User: The target is a nucleotidyltransferase domain-containing protein from Chloroflexota: MNNKLRKAKLDAQDTRIARRFKKKLRQRLEILSLTVFGSRARGDASPESDMDVFIEVPVLTPDVRTAISEAAWEVSLDSGVVVSTIVTTPDEIRDGPMGANPLLISIEREGVPV

The starting binder is a nanobody: DVQLVESGGGLVNPGGSLRLSCAASGRSISTNAMGWFRQAPGKEREFVVAISWYGSTEDAVSLEGRFTISRDNAKNTVYLQINSLRPEDTAVYYCASSGGVFFSDIVYGTGKLYWGQGTLVTVSS

A model of the two together, with the target as the first chain:
């Protein structure tokens, strides 16, 4: 078990992008958790890499999906970095196929919470 | 939303063991990351151990594996097993819940955390 905090710090620009995204989302909806994963979280991204973001919300409705898509689009345009999202709920993790998704283990190990 | 109540604290001899409980009410915690923190007199609150929704755990390196978290979803309760108690373990121990599933939200303190009132552990000298 690794008791050190993960090597889990985004660079300053990626931190700014992720925090802006979270701020835009929180203006319209409740966010339980927002975590950057993938190459930018591992530190091996190129400038052209997507920012992969895992989002947990209490309830996932069409309006919530739309709000997330719109915020991701706006931040992508503004920053020049494509924000790519996966959105789920605690219920989907407990009761649905998302709970068996090996991606969750990778995010637990390598993700940077924002 | 969720209310957390710690119990099981008390006076313990050095080298002893103690199990703390954190009972949750108001909602199920079965898909939440949960954790334990402690605050010694005159010190800042520090991370002890956390558990994710699927049972993965992380503990503070300085505690040398003496602290183990576990979860009993049927009782909506998490536990802290403390072994080989030392006088420096004297502190108020707090249970915390994240709104999400990853214990990294506990470790980094991101998002909203829900806290219990604490339970005092005193290790005699």
């Amino acid at each position: 078990m690794n008791n050190k905090l993960r090597k889990a710090k985004l660079d300053a620009q990626d931190t700014r992008i992720a925090r802006r995204f979270k701020k835009k989302l929180r203006q319209r909806l409740e966010i339980l958790s927002l975590t950057v994963f993938g190459s930018r979280a591992r530190g091996d991204a190129s400038p052209e890499s997507d920012m992969d973001v895992f989002i947990e919300v209490p309830v996932l409705t069409p309006d919530v999906r739309t709000a997330i898509s719109e915020a991701a689009w706006e931040v992508s345009l503004d920053s020049g970095v494509v924000v790519s999202t996966i959105v789920t709920t605690p219920d989907e993790i407990r009761d649905g196929p998302m709970g068996a998704n090996p991606l969750l283990i990778s995010i637990e190990r390598e993700g940077v919470p924002v | 939303d969720v209310q957390l109540v710690e119990s099981g604290g008390g006076l313990v001899n050095p080298g002893g063991s103690l199990r703390l409980s954190c009972a949750a009410s108001g909602r199920s915690i079965s898909t939440n990351a949960m954790g334990w923190f402690r605050q010694a007199p005159g010190k800042e609150r520090e991370f002890v151990v956390a558990i994710s929704w699927y049972g993965s755990t992380e503990d503070a390196v300085s505690l040398e594996g003496r602290f183990t978290i576990s979860r009993d979803n049927a009782k909506n309760t998490v536990y802290l097993q403390i072994n080989s108690l030392r006088p420096e373990d004297t502190a108020v121990y707090y249970c915390a819940s994240s709104g999400g599933v990853f214990f990294s939200d506990i470790v980094y303190g991101t998002g909203k955390l829900y806290w219990g009132q604490g339970t005092l552990v005193t290790v005699s000298s």

Where do they meet?

Model: The nanobody's CDR3 lies across target strand residues Ser33, Phe54 and Glu56, reaching Leu104, Ile107, Glu108 and the C-terminal tail. CDR1 and CDR2 meet helical residues including Ile93, Arg94 and Ile105. Numbering runs sequentially along each chain. All structures and outcomes here come from computer predictions, not measurements. Each step is compared with the reference, the best design so far.

User: What does F103Y in CDR3 do?

Model: It is computed to be strongly unfavorable. Binder Phe103 rests against target Glu108 and hydrogen-bonds to it through the backbone. Tyrosine adds only a hydroxyl, yet the model finds no reliable pose, a loss these contacts don't explain.

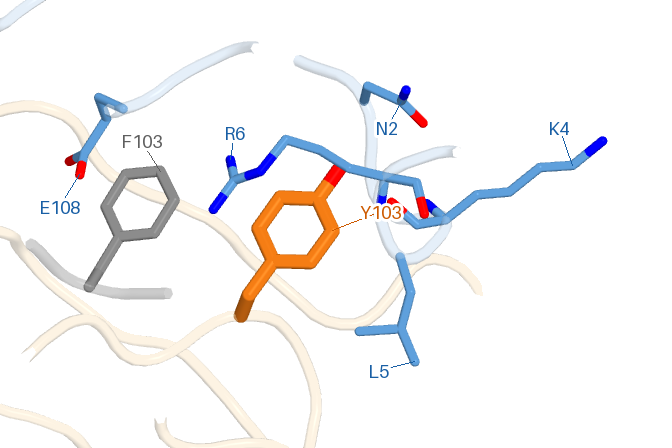
F103Y overlaid on the reference pose near target Leu5, Arg6 and Glu108, with the old side chain gray, the new one orange and target residues blue. Dashes in these pictures mark polar contacts in a single prediction; the text follows the consensus of the predictions, so the two can differ.

User: And F103K/Y108G?

Model: The pair is far inferior by the score, with no dependable placement. Lysine replaces the ring beside target Glu108, while glycine removes the tyrosine that touches target Leu5 and Pro113 and hydrogen-bonds to Arg6's backbone. Either loss could matter.

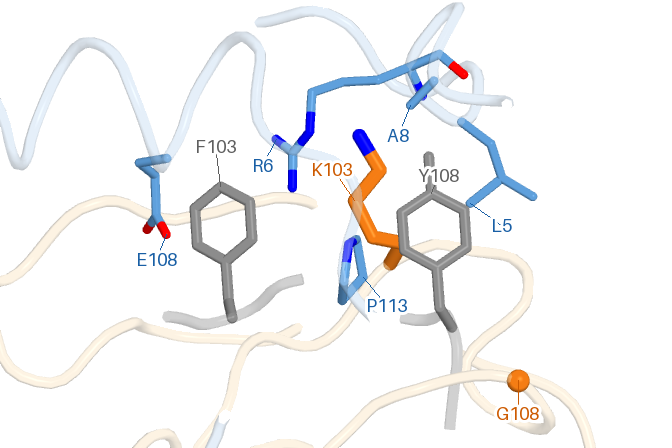
F103K/Y108G overlaid on the reference pose, with target Leu5, Arg6, Glu108 and Pro113.

User: What about E58T/F103K?

Model: This variant is much less likely to bind, by the model, and its pose is uncertain. Binder Glu58 in CDR2 only grazes the target's N-terminus, so suspicion falls on losing Phe103, even though lysine could in principle pair with target Glu108.

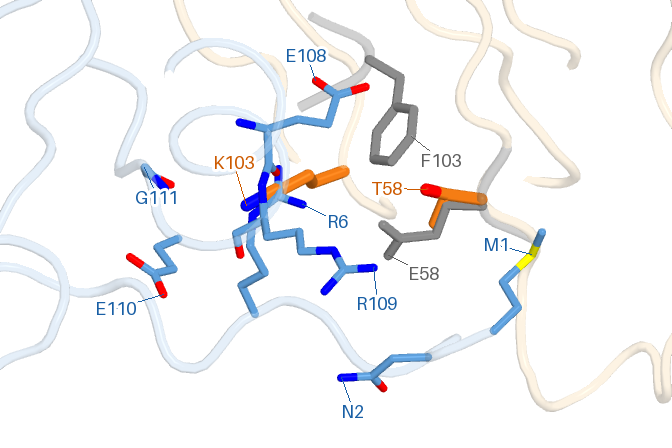
E58T/F103K overlaid on the reference pose, with target Met1, Arg6 and Glu108.

User: How does S104G/T110V in CDR3 fare?

Model: It is expected to hurt badly. Binder Ser104 and Thr110 both lean on target Pro113, and Thr110 also on Val114. The variant has no clear pose. Glycine may loosen the loop and valine gives up a hydroxyl, but their effects can't be separated.

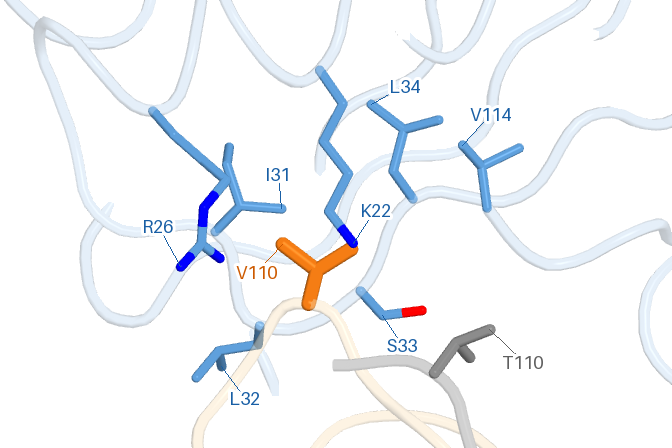
T110V overlaid on the reference pose, with target Leu32, Ser33 and Val114.

User: What happens with Y54K/F103S?

Model: It is predicted to diminish binding sharply, leaving no credible pose. Binder Tyr54 in CDR2 covers target Ile105, and Phe103 sits against target Glu108. Both rings give way to polar side chains, plausibly poorer packing partners.

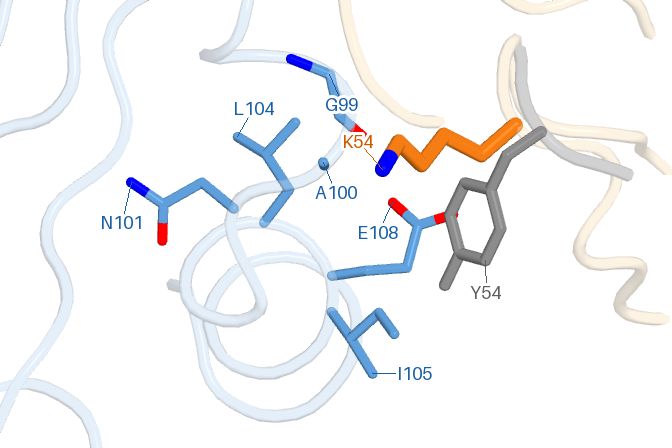
Y54K overlaid on the reference pose, with target Leu104, Ile105 and Glu108.

User: And D59L/S104R?

Model: This pair is predicted to boost binding and becomes the reference. Where binder Ser104 simply touches target Pro113, Arg104 keeps that contact, meets Glu110 and hydrogen-bonds to the backbone of Glu108, Arg109 and Gly111. Arginine suits the exposed carbonyls at a helix end. In CDR2, Leu59 loses the aspartate's backbone hydrogen bond to target Asn3 and makes no lasting contact, while binder Glu58 settles against target Leu5. Arginine looks the likelier cause, though it isn't tested alone.

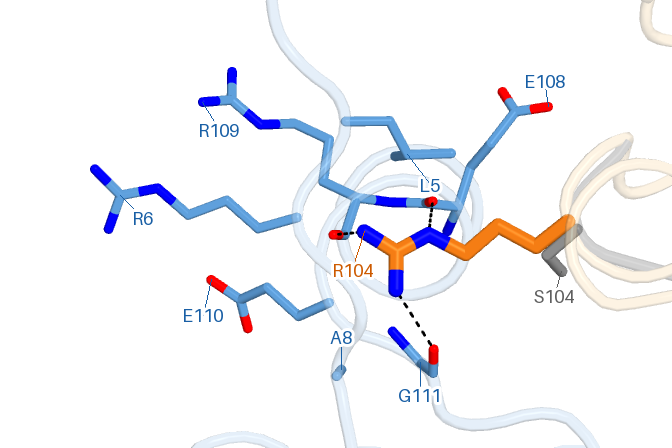
S104R with target Glu108, Arg109, Glu110 and Gly111.

User: What does S52Q/G100E do?

Model: It is computed to be highly unfavorable, and no pose is convincing. Binder Ser52 in CDR2 brushes target Glu108, and Gly100 in CDR3 brushes target Leu32 and Glu56. Larger side chains may not fit, and the new glutamate could repel Glu56.

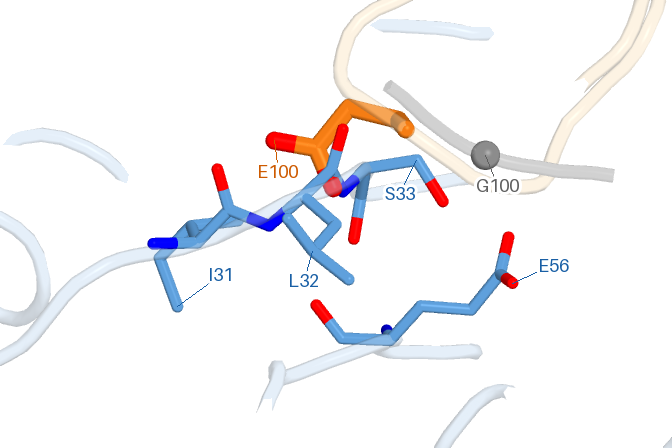
G100E overlaid on the reference pose, with target Leu32, Ser33 and Glu56.

User: How about W53H/F102Y?

Model: By the score, it is markedly inferior. Binder Trp53 in CDR2 lies on target Ile93 and Gly99, while Phe102 in CDR3 nestles among target Phe54, Leu104, Ile107 and Glu108. A smaller ring at one and an added hydroxyl at the other leave the placement unreliable, with neither singled out.

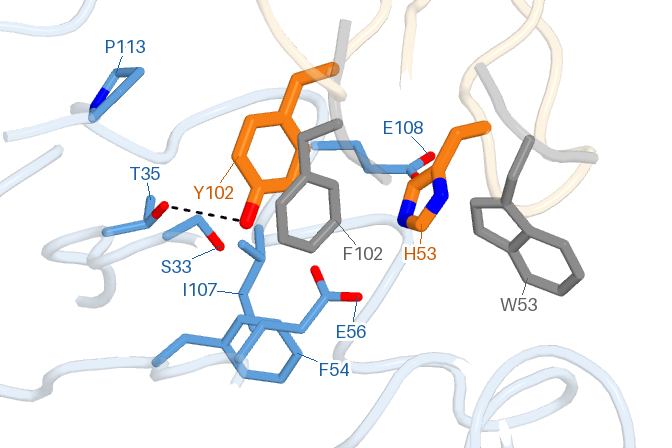
W53H/F102Y with target Thr35, Phe54, Ile107 and Glu108.

User: And T31L in CDR1?

Model: It is expected to hurt. Binder Thr31 touches target Pro90 and Arg94, whereas leucine keeps only Arg94. The compact threonine seems to fit this helix surface better.

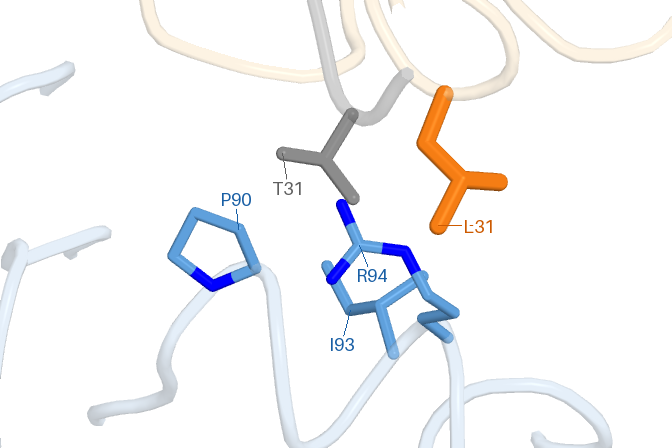
T31L with target Pro90, Ile93 and Arg94.

User: What does F103H do?

Model: The model makes it far less likely to bind. Binder Phe103 lies against target Glu108, and with histidine no trustworthy pose emerges. Since tyrosine also fares poorly, an aromatic ring alone seems insufficient here, and it may need to be nonpolar.

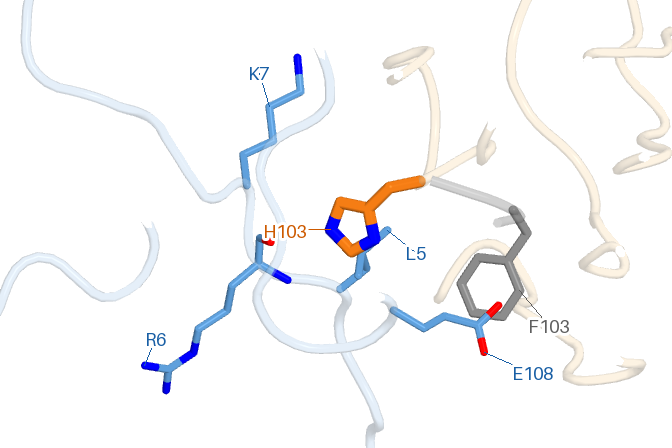
F103H overlaid on the reference pose, with target Leu5, Arg6 and Glu108.

User: What about S52T/D105W?

Model: A large drop in binding is predicted, with no settled pose. In this reference, binder Ser52 only skims target Glu108, and Asp105 in CDR3 skims target Ser33 and Pro113. Light contact need not mean spare room, and either added bulk could crowd the interface.

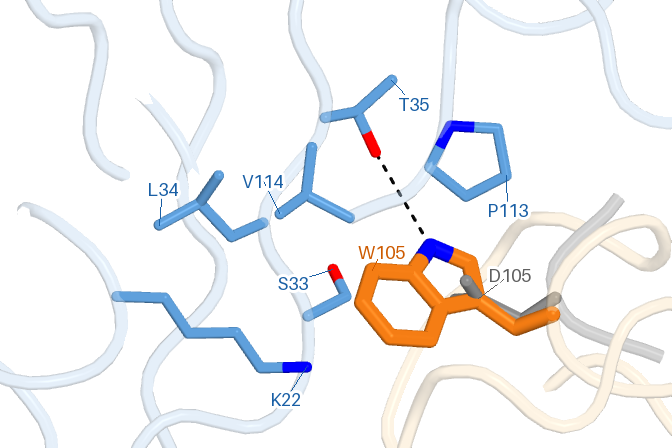
D105W with target Ser33, Pro113 and Val114.

User: And F102W/Y108F?

Model: This is computed to be very unfavorable. Binder Trp102 keeps phenylalanine's contacts and adds a hydrogen bond to target Thr35. Binder Tyr108 touches target Lys7 and Pro113 and bonds to Ala8's backbone, whereas Phe108 lies on Leu5, Arg6 and Lys7. Losing that hydroxyl anchor may be the cost, but tryptophan's bulk could also contribute.

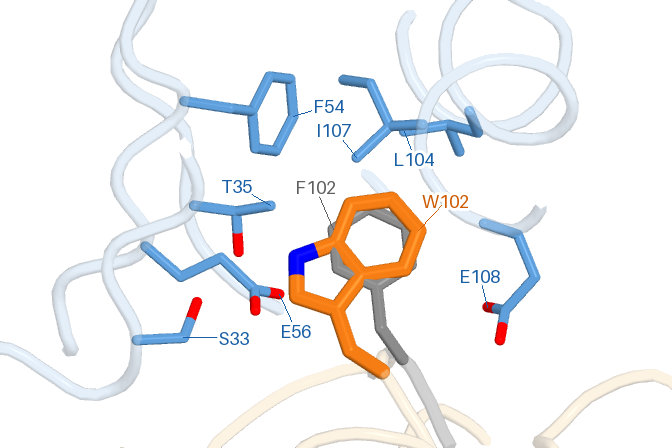
F102W with target Thr35, Phe54, Leu104 and Ile107.

User: How does S30D in CDR1 fare?

Model: It is superior by the score and is carried into the reference. Binder Ser30 hardly reaches target Arg94, while aspartate sits against it and forms a salt bridge. That charge pairing probably explains the gain.

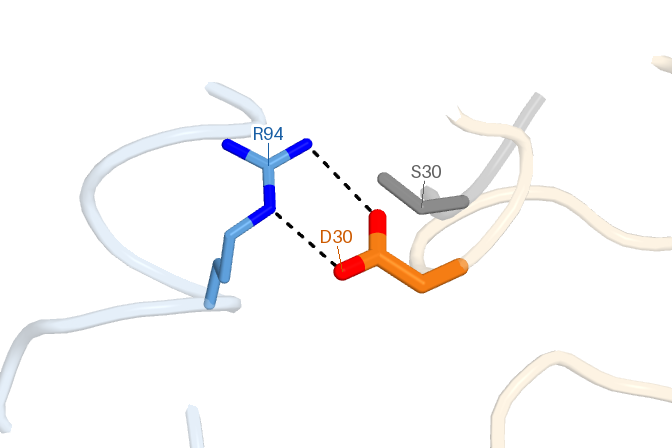
S30D with target Arg94.

User: What happens with S52R/F102H?

Model: It is expected to hurt considerably, and the model cannot place it with confidence. Arginine could complement target Glu108 but is much larger than binder Ser52. Histidine replaces the ring held among target Phe54, Leu104 and Ile107. Either could be responsible.

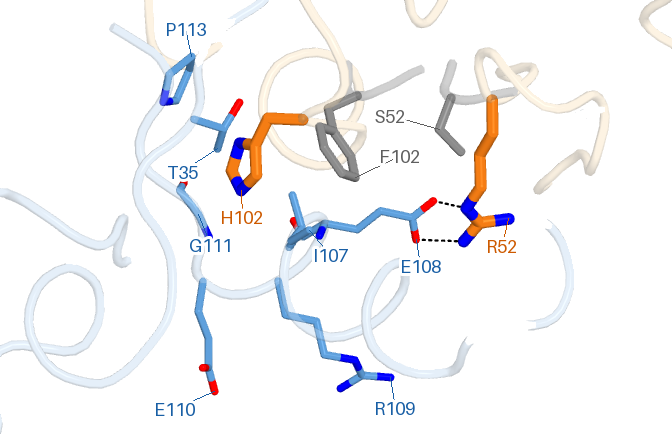
S52R/F102H with target Thr35, Ile107 and Glu108.

User: And W53R/F102N?

Model: This variant is more likely to bind, by the model, and takes over as the reference. Binder Arg53 only grazes target Ile93, Gly99 and Leu104, where tryptophan packs. Binder Asn102 keeps Ile107 from phenylalanine's target contacts and hydrogen-bonds to Thr35.

The pose also shifts. Binder Ser56 now bonds to target Glu108, binder Arg104 to the backbone of target Ile107, and binder Lys112 pairs backbones with target Leu32. Binder Phe103 leaves Glu108, and binder Asp105 is no longer close to the like charge of target Glu56. The gain seems to come from this repositioning.

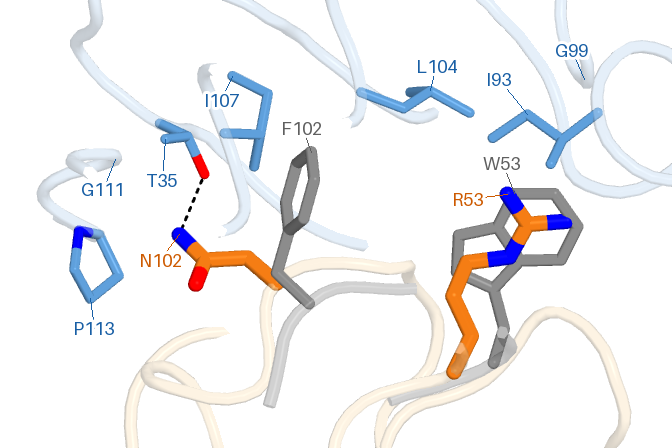
W53R/F102N with target Thr35, Ile93, Leu104 and Ile107.

User: What does N102F do from there?

Model: It is predicted to diminish binding greatly. Phenylalanine regains target Phe54, Leu104 and Glu108 but loses the Thr35 bond. Binder Phe103 bonds to Glu108 again, binder Ser52 and Tyr54 lose it, binder Thr31 leaves target Ile93, and binder Asp105 returns toward target Glu56. So asparagine matters with Arg53 present. Tryptophan also reaches Thr35, which suggests that small size counts alongside the hydrogen bond.

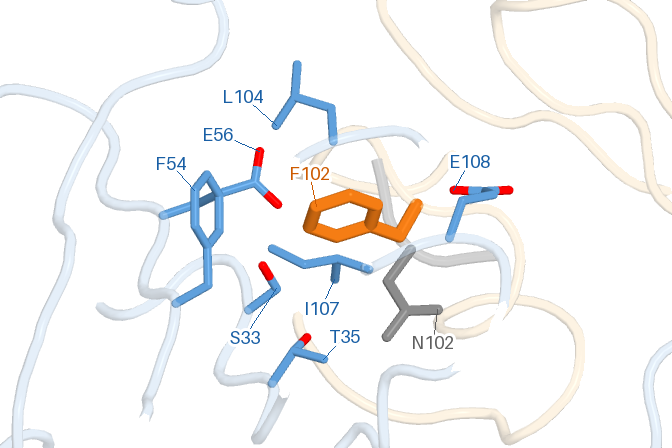
N102F with target Thr35, Phe54, Leu104 and Ile107.

User: How about D105Y?

Model: The score rates it far inferior. Binder Asp105 hydrogen-bonds to target Ser33. Tyrosine instead lies on Ser33 and Pro113 and bonds to the backbone of target Leu34 and Val114. Elsewhere, the Ser56 bond to target Glu108 disappears, and binder Asn102 and Arg104 both lose target Ile107. The ring apparently wins local contacts by displacing the rest of the interface.

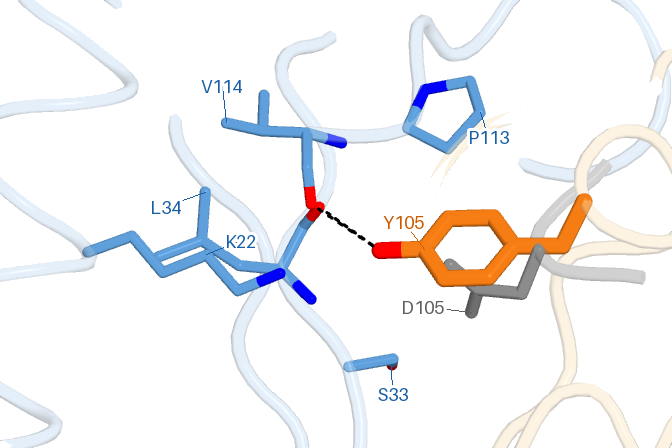
D105Y with target Ser33, Leu34, Pro113 and Val114.

User: And R53H?

Model: It is computed to be strongly unfavorable. Like arginine, histidine only brushes target Ile93 and Leu104, so local contacts explain little. However, binder Ser52, Arg104 and Lys112 lose their bonds to target Glu108, Ile107 and Leu32, respectively. Arg53 may support the shifted pose indirectly.

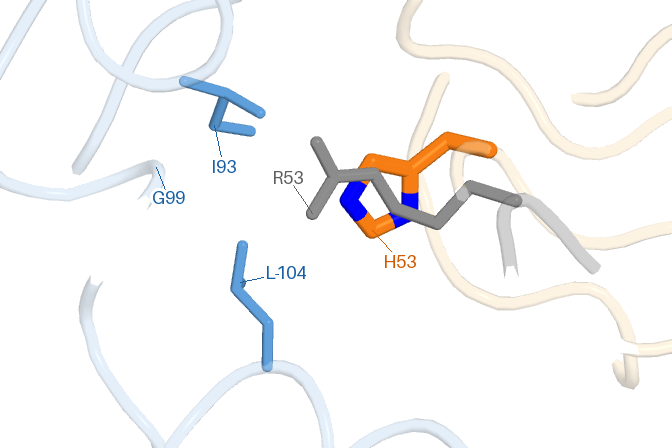
R53H with target Ile93, Gly99 and Leu104.

User: Which design comes out best overall?

Model: The one carrying S30D/W53R/D59L/F102N/S104R, which is far superior to the start by the score and has a confidently predicted interface.

Its sequence is: DVQLVESGGGLVNPGGSLRLSCAASGRSIDTNAMGWFRQAPGKEREFVVAISRYGSTELAVSLEGRFTISRDNAKNTVYLQINSLRPEDTAVYYCASSGGVNFRDIVYGTGKLYWGQGTLVTVSS

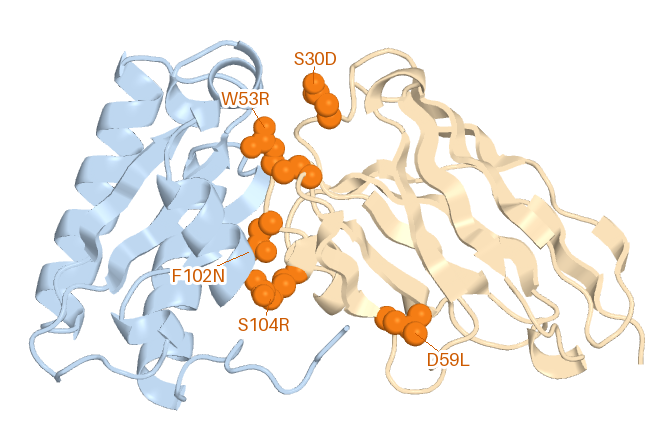
The final complex, with the target pale blue, the binder pale orange and side chains that differ from the start as orange spheres.

User: What does this target want from a binder?

Model: The predictions favor a hydrogen-bonding CDR3. That means a small amide at binder position 102 for target Thr35, arginine at 104 for the backbone from target Ile107 to Gly111, and aspartate at 105 for target Ser33. The backbones of binder Val101 and Lys112 hold target Glu56 and Leu32, while binder Tyr108 and Thr110 cover target Pro113 and Val114.

In CDR2, the favored design has small hydroxyl side chains at 52 and 56 for target Glu108, and tyrosine at 54 over target Leu104 and Ile105. Arginine at 53 is preferred to histidine despite its faint contact. In CDR1, compact Thr31 suits target Ile93 and Arg94. Aspartate at 30 is computed to help when introduced, though its salt bridge is not a steady feature of the final pose.

The predictions argue against rings at binder position 105, leucine at 31 and a return to phenylalanine at 102 alongside Arg53. They also discourage replacing Phe103, although that is tested only before the pose shifts. Here, extra local contact is not expected to help if it disturbs the surrounding hydrogen bonds.